Mutating a minibinder against a bacterial nucleotide pyrophosphohydrolase

The target was a bacterial nucleotide pyrophosphohydrolase: MTLEEYQKQVDNWAQTLEKPYWSPLSQMARLIEEVGELARIYNHKYGDKVKKPSESPDDIEDEMGDILFDLMCMANVEGVSLSKAMNKVINKSLTRDKDRFKKKTKD

The starting minibinder was: GVLEQADKILEAFMALPGVPPSTKALFKSLYDIIKRFAELEPDPEDQKNIARSFKNLGGTYADMYGMDDEFEEKLEALN

A model of the two together, with the target as the first chain:
Amino acid sequence: MTLEEYQKQVDNWAQTLEKPYWSPLSQMARLIEEVGELARIYNHKYGDKVKKPSESPDDIEDEMGDILFDLMCMANVEGVSLSKAMNKVINKSLTRDKDRFKKKTKD
Amino acid sequence: GVLEQADKILEAFMALPGVPPSTKALFKSLYDIIKRFAELEPDPEDQKNIARSFKNLGGTYADMYGMDDEFEEKLEALN
């Protein structure tokens, strides 16, 4: 499934709700919350935090999915194509910084 | 209201003895942003969502230092 198809799927689901999307500022506050949760998961996995016995298992995949979902909602409200945005970022990296990052050798 | 709830969330977080000064400074910076969002937001339900997200963030950062139960206790005492 492409990034455009995921954006459409999110919009199709959102349109089944009484209020499809939160306001822009409330959605941004939610994104900040989700990034904070990802930070907690990373601190648990790579830092010095030990989970309490009563805590649920962390799932980095679920939290990354939540962040992407929030970004797709924001993109749908703003009329932004995340596919085009990613193409711009990738093309900028390939043209400005082409020797900055070590590439894998081909077989 | 919602603005007063954001103030209480900050107060509870700043009172946590196990949270480093650098983390408290970060949370204060986020409070400044969040409170501005709440001030600009006209819809009461969206205002509640902003406050809920800020509370959840406070709990998450408190948990990094084992202070999540104390954060909830201090916040409840202010309500």
């Amino acid at each position: 499934m492409t990034l455009e198809e995921y954006q459409k799927q999110v919009d199709n689901w959102a349109q089944t709700l009484e209020k499809p999307y939160w306001s822009p500022l409330s959605q941004m506050a939610r994104l900040i919350e989700e990034v904070g949760e990802l930070a907690r998961i990373y601190n648990h996995k790579y830092g010095d935090k030990v989970k309490k016995p009563s805590e649920s298992p962390d799932d980095i995949e679920d939290e990354m999915g939540d962040i992407l979902f929030d970004l797709m909602c924001m993109a749908n409200v703003e009329g932004v194509s995340l596919s085009k945005a990613m193409n711009k970022v990738i093309n900028k990296s390939l043209t400005r910084d082409k020797d900055r990052f070590k590439k894998k050798t081909k077989d | 209201g919602v603005l007063e709830q954001a103030d209480k969330i900050l107060e509870a977080f700043m009172a946590l003895p196990g949270v480093p000064p650098s983390t408290k400074a970060l949370f204060k910076s986020l409070y400044d942003i969040i409170k501005r969002f709440a001030e600009l937001e006209p819809d009461p339900e969206d205002q509640k969502n902003i406050a809920r997200s800020f509370k959840n963030l406070g709990g998450t950062y408190a948990d990094m230092y084992g202070m999540d139960d104390e954060f909830e206790e201090k916040l409840e005492a202010l309500n």

Nothing was measured experimentally; all structures and binding effects were computed predictions.

Round 1, I50->L + M64->V, was a large predicted regression from the starting design, which remained the incumbent. Binder I50 had rested on target L25, S26 and A29, and binder M64 on target A39 and R40. The variant could not be placed reliably. Reshaping these third-helix side chains may have spoiled their fit, but neither mutation could be blamed alone.

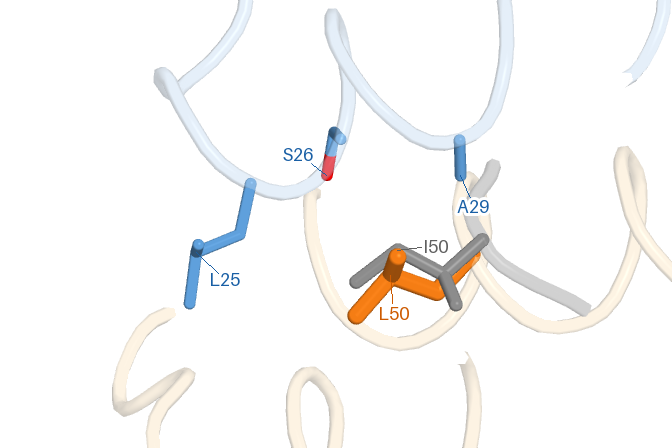
I50->L beside target L25, S26 and A29, with the old side chain gray, the new one orange and target residues blue. Only one of the repeated predictions is pictured each time, with dashes for its possible hydrogen bonds; the text follows the consensus of the predictions, so the two can differ.

In round 2, introducing E41->A lowered the predicted affinity. Binder E41, in a loop, had hydrogen-bonded to target S23. Alanine's side chain cannot do so, a plausible cause, although the modelled complex was too uncertain to confirm it.

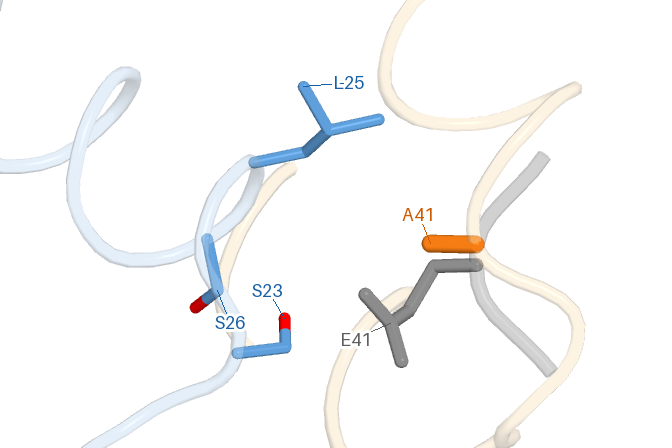
E41->A beside target S23, L25 and S26.

The I34->F + T60->H variant of round 3 was predicted to gain considerable affinity and became the incumbent. On the binder's second helix, F34 retained target A29 and also reached target I32. On the third, H60 kept threonine's hydrogen bond to target E37 and contact with target R40, and added target G36. Binder M64 gained a backbone hydrogen bond to target N43, while binder I50 left target L25. The rings probably covered the target helix more fully, though their shares were not separated.

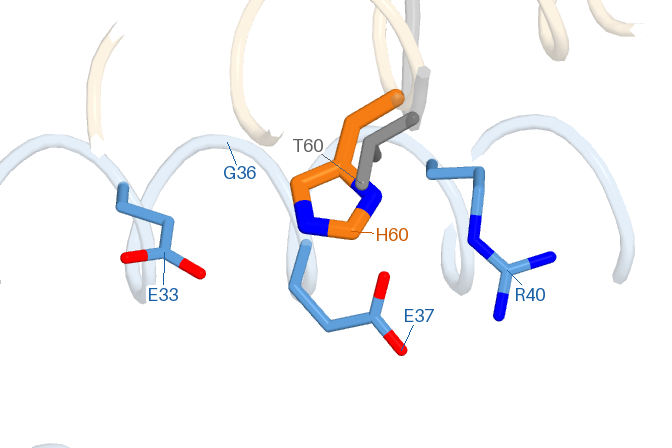
T60->H beside target E33, G36, E37 and R40.

For F37->A, in round 4, computed affinity was lower than the incumbent's. Binder F37, on the second helix, had lain against target L25 and M28, whereas alanine reached only the leucine. This hydrophobic patch apparently needed more than a methyl group.

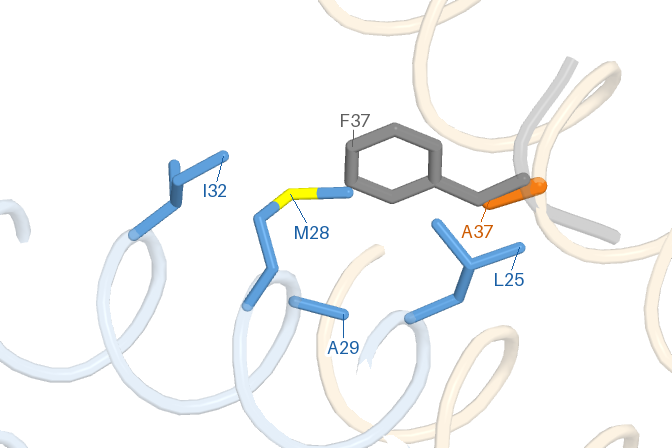
F37->A beside target L25, M28, A29 and I32.

Given S53->Y in round 5, the binder was expected to bind worse. Tyrosine, on the third helix, added contact with target R30 but gave up serine's hydrogen bond to target E33. That glutamate also switched a hydrogen bond from binder N56 to binder H60. The extra bulk seemingly did not repay the polar contact lost at position 53.

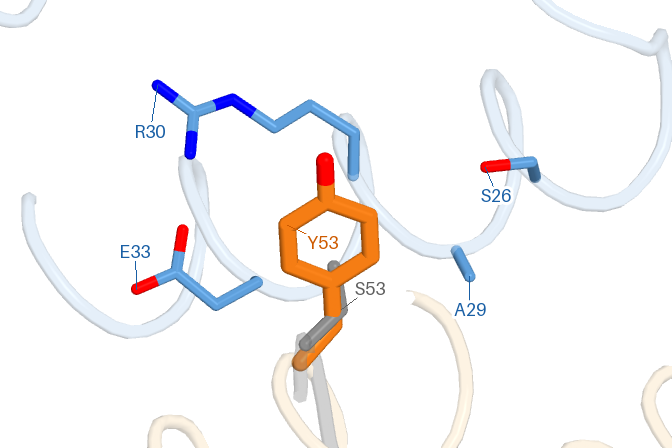
S53->Y beside target S26, A29, R30 and E33.

Engineered into the incumbent in round 6, L57->Y + D63->E greatly loosened predicted binding. On the third helix, tyrosine pressed against target I32, E33 and G36, which leucine had only grazed. Binder E63 hydrogen-bonded to target H44 but lacked aspartate's salt bridges to target R40 and K49. Either crowding or the lost charge pairs could have been responsible.

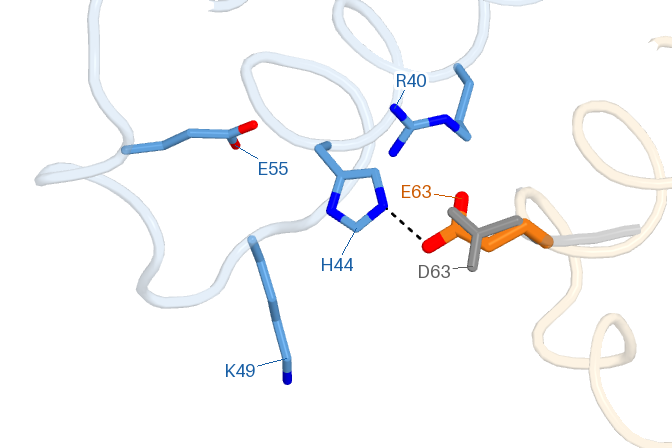
D63->E beside target R40, H44, K49 and E55.

Round 7, L40->I + L57->F, was a predicted step back from the incumbent. Isoleucine, ending the binder's second helix, still met target L25, and phenylalanine lay against target I32, E33 and G36. Binder D46 even gained a hydrogen bond to target S26. The contacts did not explain the loss, though both variants with a ring at position 57 had fared poorly.

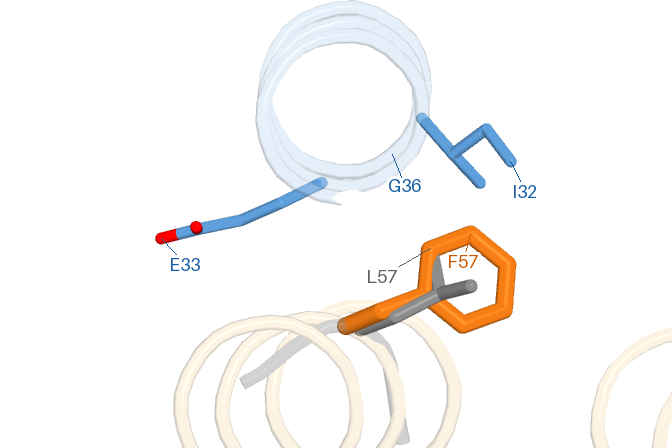
L57->F beside target I32, E33 and G36.

Introducing L40->M + S53->A in round 8 reduced the modelled affinity. Methionine scarcely reached target L25, and alanine kept target A29 but lost target E33, which again traded binder N56 for H60 as a hydrogen-bond partner. Poorer hydrophobic packing and the missing hydroxyl were both plausible causes.

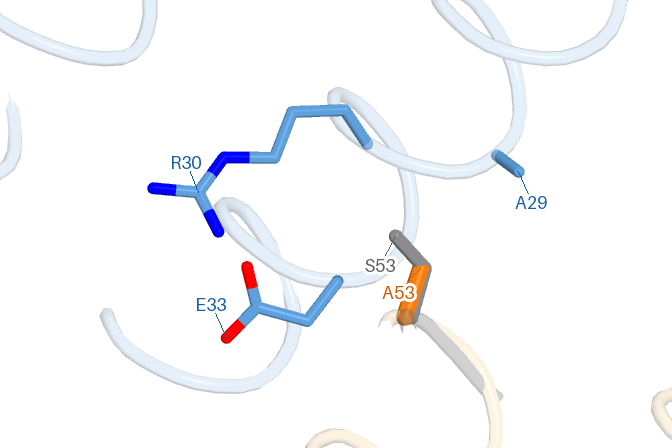
S53->A beside target A29, R30 and E33.

The F34->V + E41->K variant of round 9 was predicted to lose affinity. Valine left target A29 and only brushed target I32, while lysine lost the hydrogen bond to target S23 and found no lasting partner. The binder shifted, bringing its T23, L30 and I33 onto the target, perhaps because its former anchors had weakened.

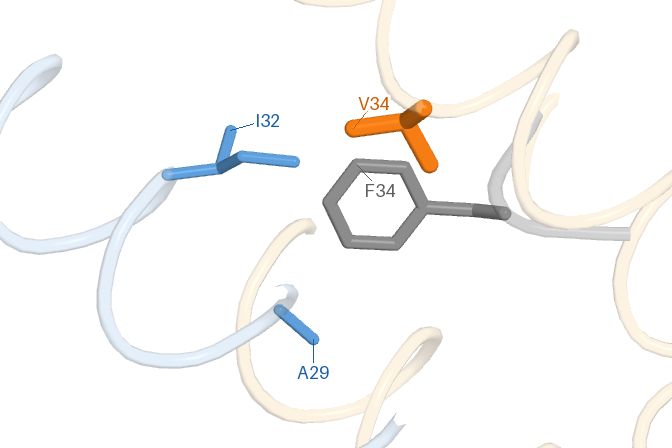
F34->V beside target A29 and I32.

For F34->Y + D63->E, in round 10, computed affinity fell below the incumbent's. Tyrosine preserved the ring's packing and added hydrogen bonds to the target backbone at A29 and E33. Binder E63 kept the salt bridge to target R40, lost that to target K49 and stayed near the like-charged target E55. The lost pairing, or the cost of burying a hydroxyl, may have outweighed the new bonds.

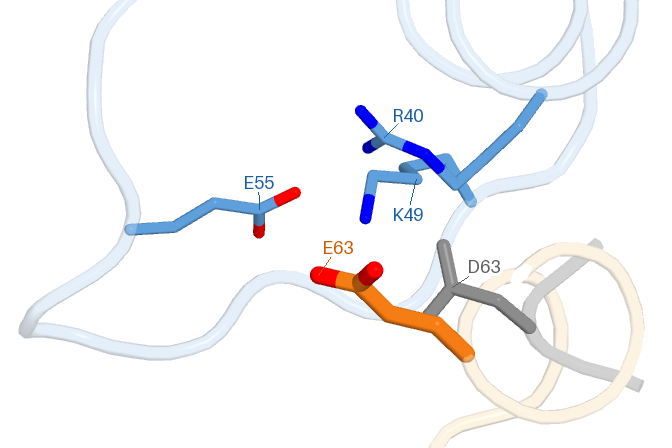
D63->E beside target R40, K49 and E55.

Given F37->V in round 11, the binder was expected to bind far worse. No dependable complex emerged. Short, branched valine presumably could not span target L25 and M28 as phenylalanine had, but why it fared worse than alanine remained unclear.

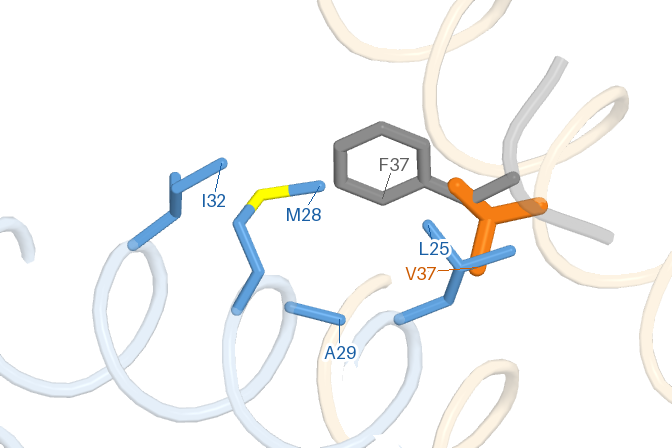
F37->V beside target L25, M28, A29 and I32.

Built into the incumbent in round 12, F34->L sharply weakened predicted binding. Leucine touched target A29 but not I32, like the original isoleucine, and binder D46 lost its packing against target S26. This single mutation suggested that the ring's reach to target I32 mattered greatly.

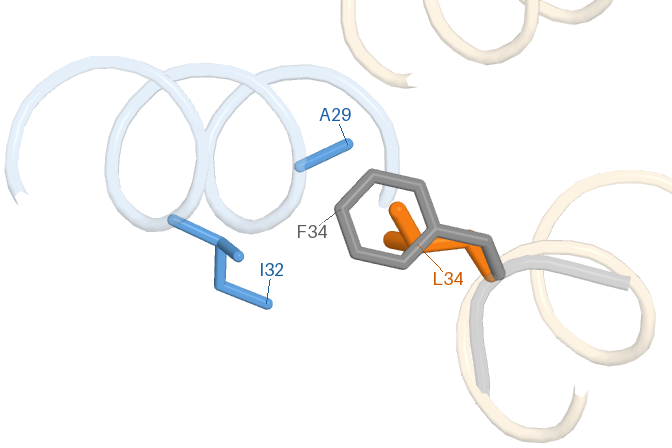
F34->L beside target A29 and I32.

Round 13, Y61->F, was a predicted improvement and became the incumbent. Both rings, on the binder's third helix, only skimmed target G36, so the contacts offered no explanation. Removing a hydroxyl with no target partner may have eased the cost of shedding water.

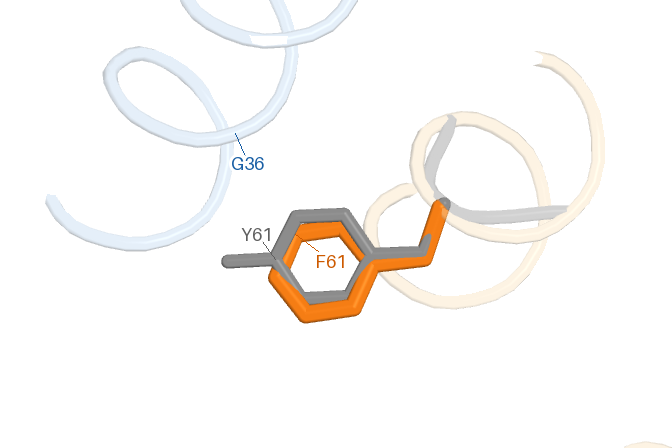
Y61->F beside target G36.

Introducing S53->H in round 14 raised the predicted affinity, and the mutation was carried forward. Histidine kept target A29 and reached target R30, as tyrosine had, while preserving the hydrogen bond to target E33. Binder D46 gained hydrogen bonds to target S23, and binder N49 bonded to target S26, although binder N56 lost its bond to target E33. Combining reach with a well-placed polar group probably suited this charged site.

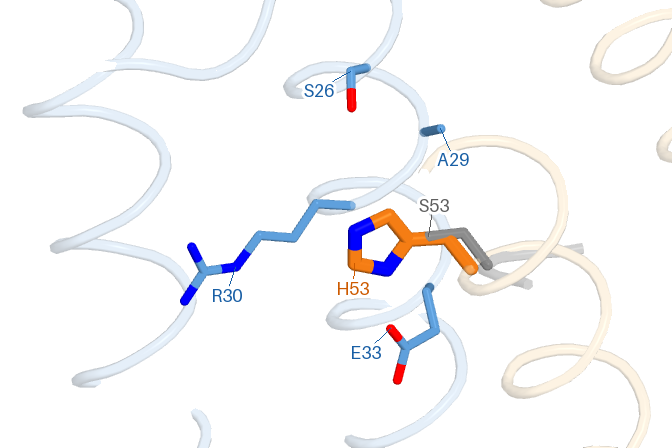
S53->H beside target S26, A29, R30 and E33.

The I50->L variant of round 15 was predicted to lose affinity. Leucine retained target S26 but not L25 or A29, and the salt bridge from binder D43 to target K19 disappeared. Since the two side chains are isomers, isoleucine's branching probably made the difference.

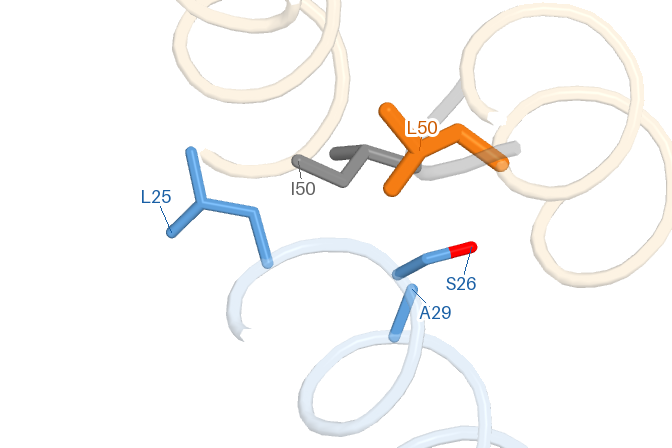
I50->L beside target L25, S26 and A29.

For D43->L + E45->D, in round 16, modelled affinity was lower than the incumbent's. Leucine removed the binder loop's salt bridge to target K19, while binder position 45, early in the third helix, stayed at the fringe of target W22. The lost charge pair was the likelier cause, though it was not tested alone.

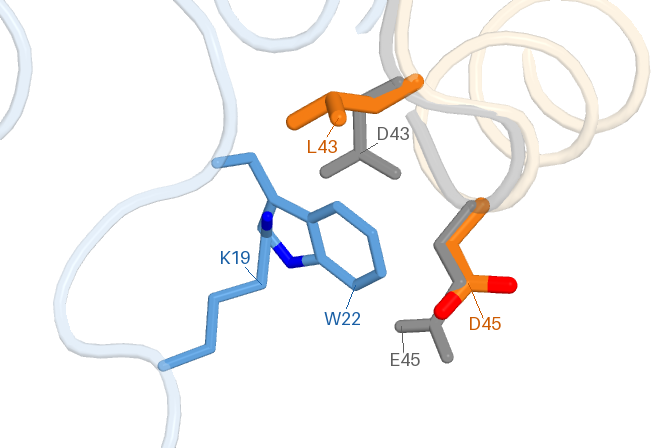
D43->L + E45->D beside target K19 and W22.

Given L40->F + H53->K in round 17, the binder was expected to bind much worse. Phenylalanine still met target L25, and lysine stretched across target W22, A29, R30 and E33 without histidine's hydrogen bond. The binder moved, gaining contacts through its S22, T23 and L26, but its E41 released target S23 and its D43 and D46 released target K19. Either larger side chain might have displaced this acidic cluster.

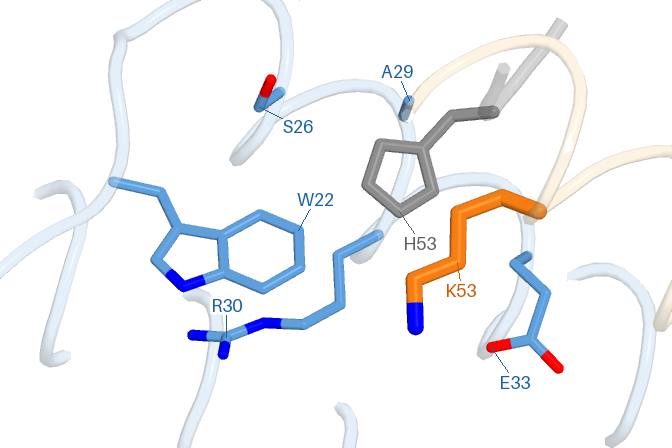
H53->K beside target W22, S26, A29, R30 and E33.

The best design was that of round 14, carrying I34->F + S53->H + T60->H + Y61->F. Its interface was modelled with confidence, and it was predicted to bind far better than the starting design.

Its sequence was: GVLEQADKILEAFMALPGVPPSTKALFKSLYDIFKRFAELEPDPEDQKNIARHFKNLGGHFADMYGMDDEFEEKLEALN

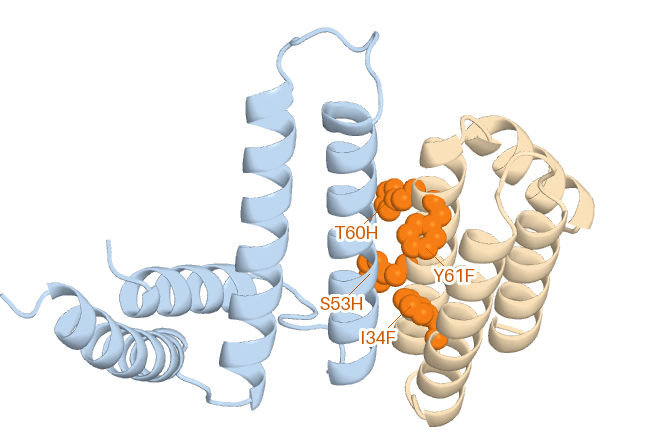
The final complex, with the target pale blue, the binder pale orange and side chains that differ from the start as orange spheres.

The predictions favored a closely fitted hydrophobic center, with binder F34, F37, L40 and I50 covering target L25, M28, A29 and I32. Phenylalanine did best at 34 and 37, and isoleucine beat leucine at 50. Around this center they favored matched polar groups: binder E41, D43 and D46 facing target S23 and K19, binder H53 and H60 hydrogen-bonding to target E33, and binder D63 pairing with target R40. Binder M64 lay against target A39, R40 and N43, and phenylalanine was preferred to tyrosine at binder position 61.

The predictions argued against smaller side chains at binder positions 34 and 37 and against giving up the hydrogen bonds at 41 and 53. Less firmly, because these mutations came only in pairs, they also disfavored rings at 57, glutamate at 63, and replacing binder L40, D43 or M64.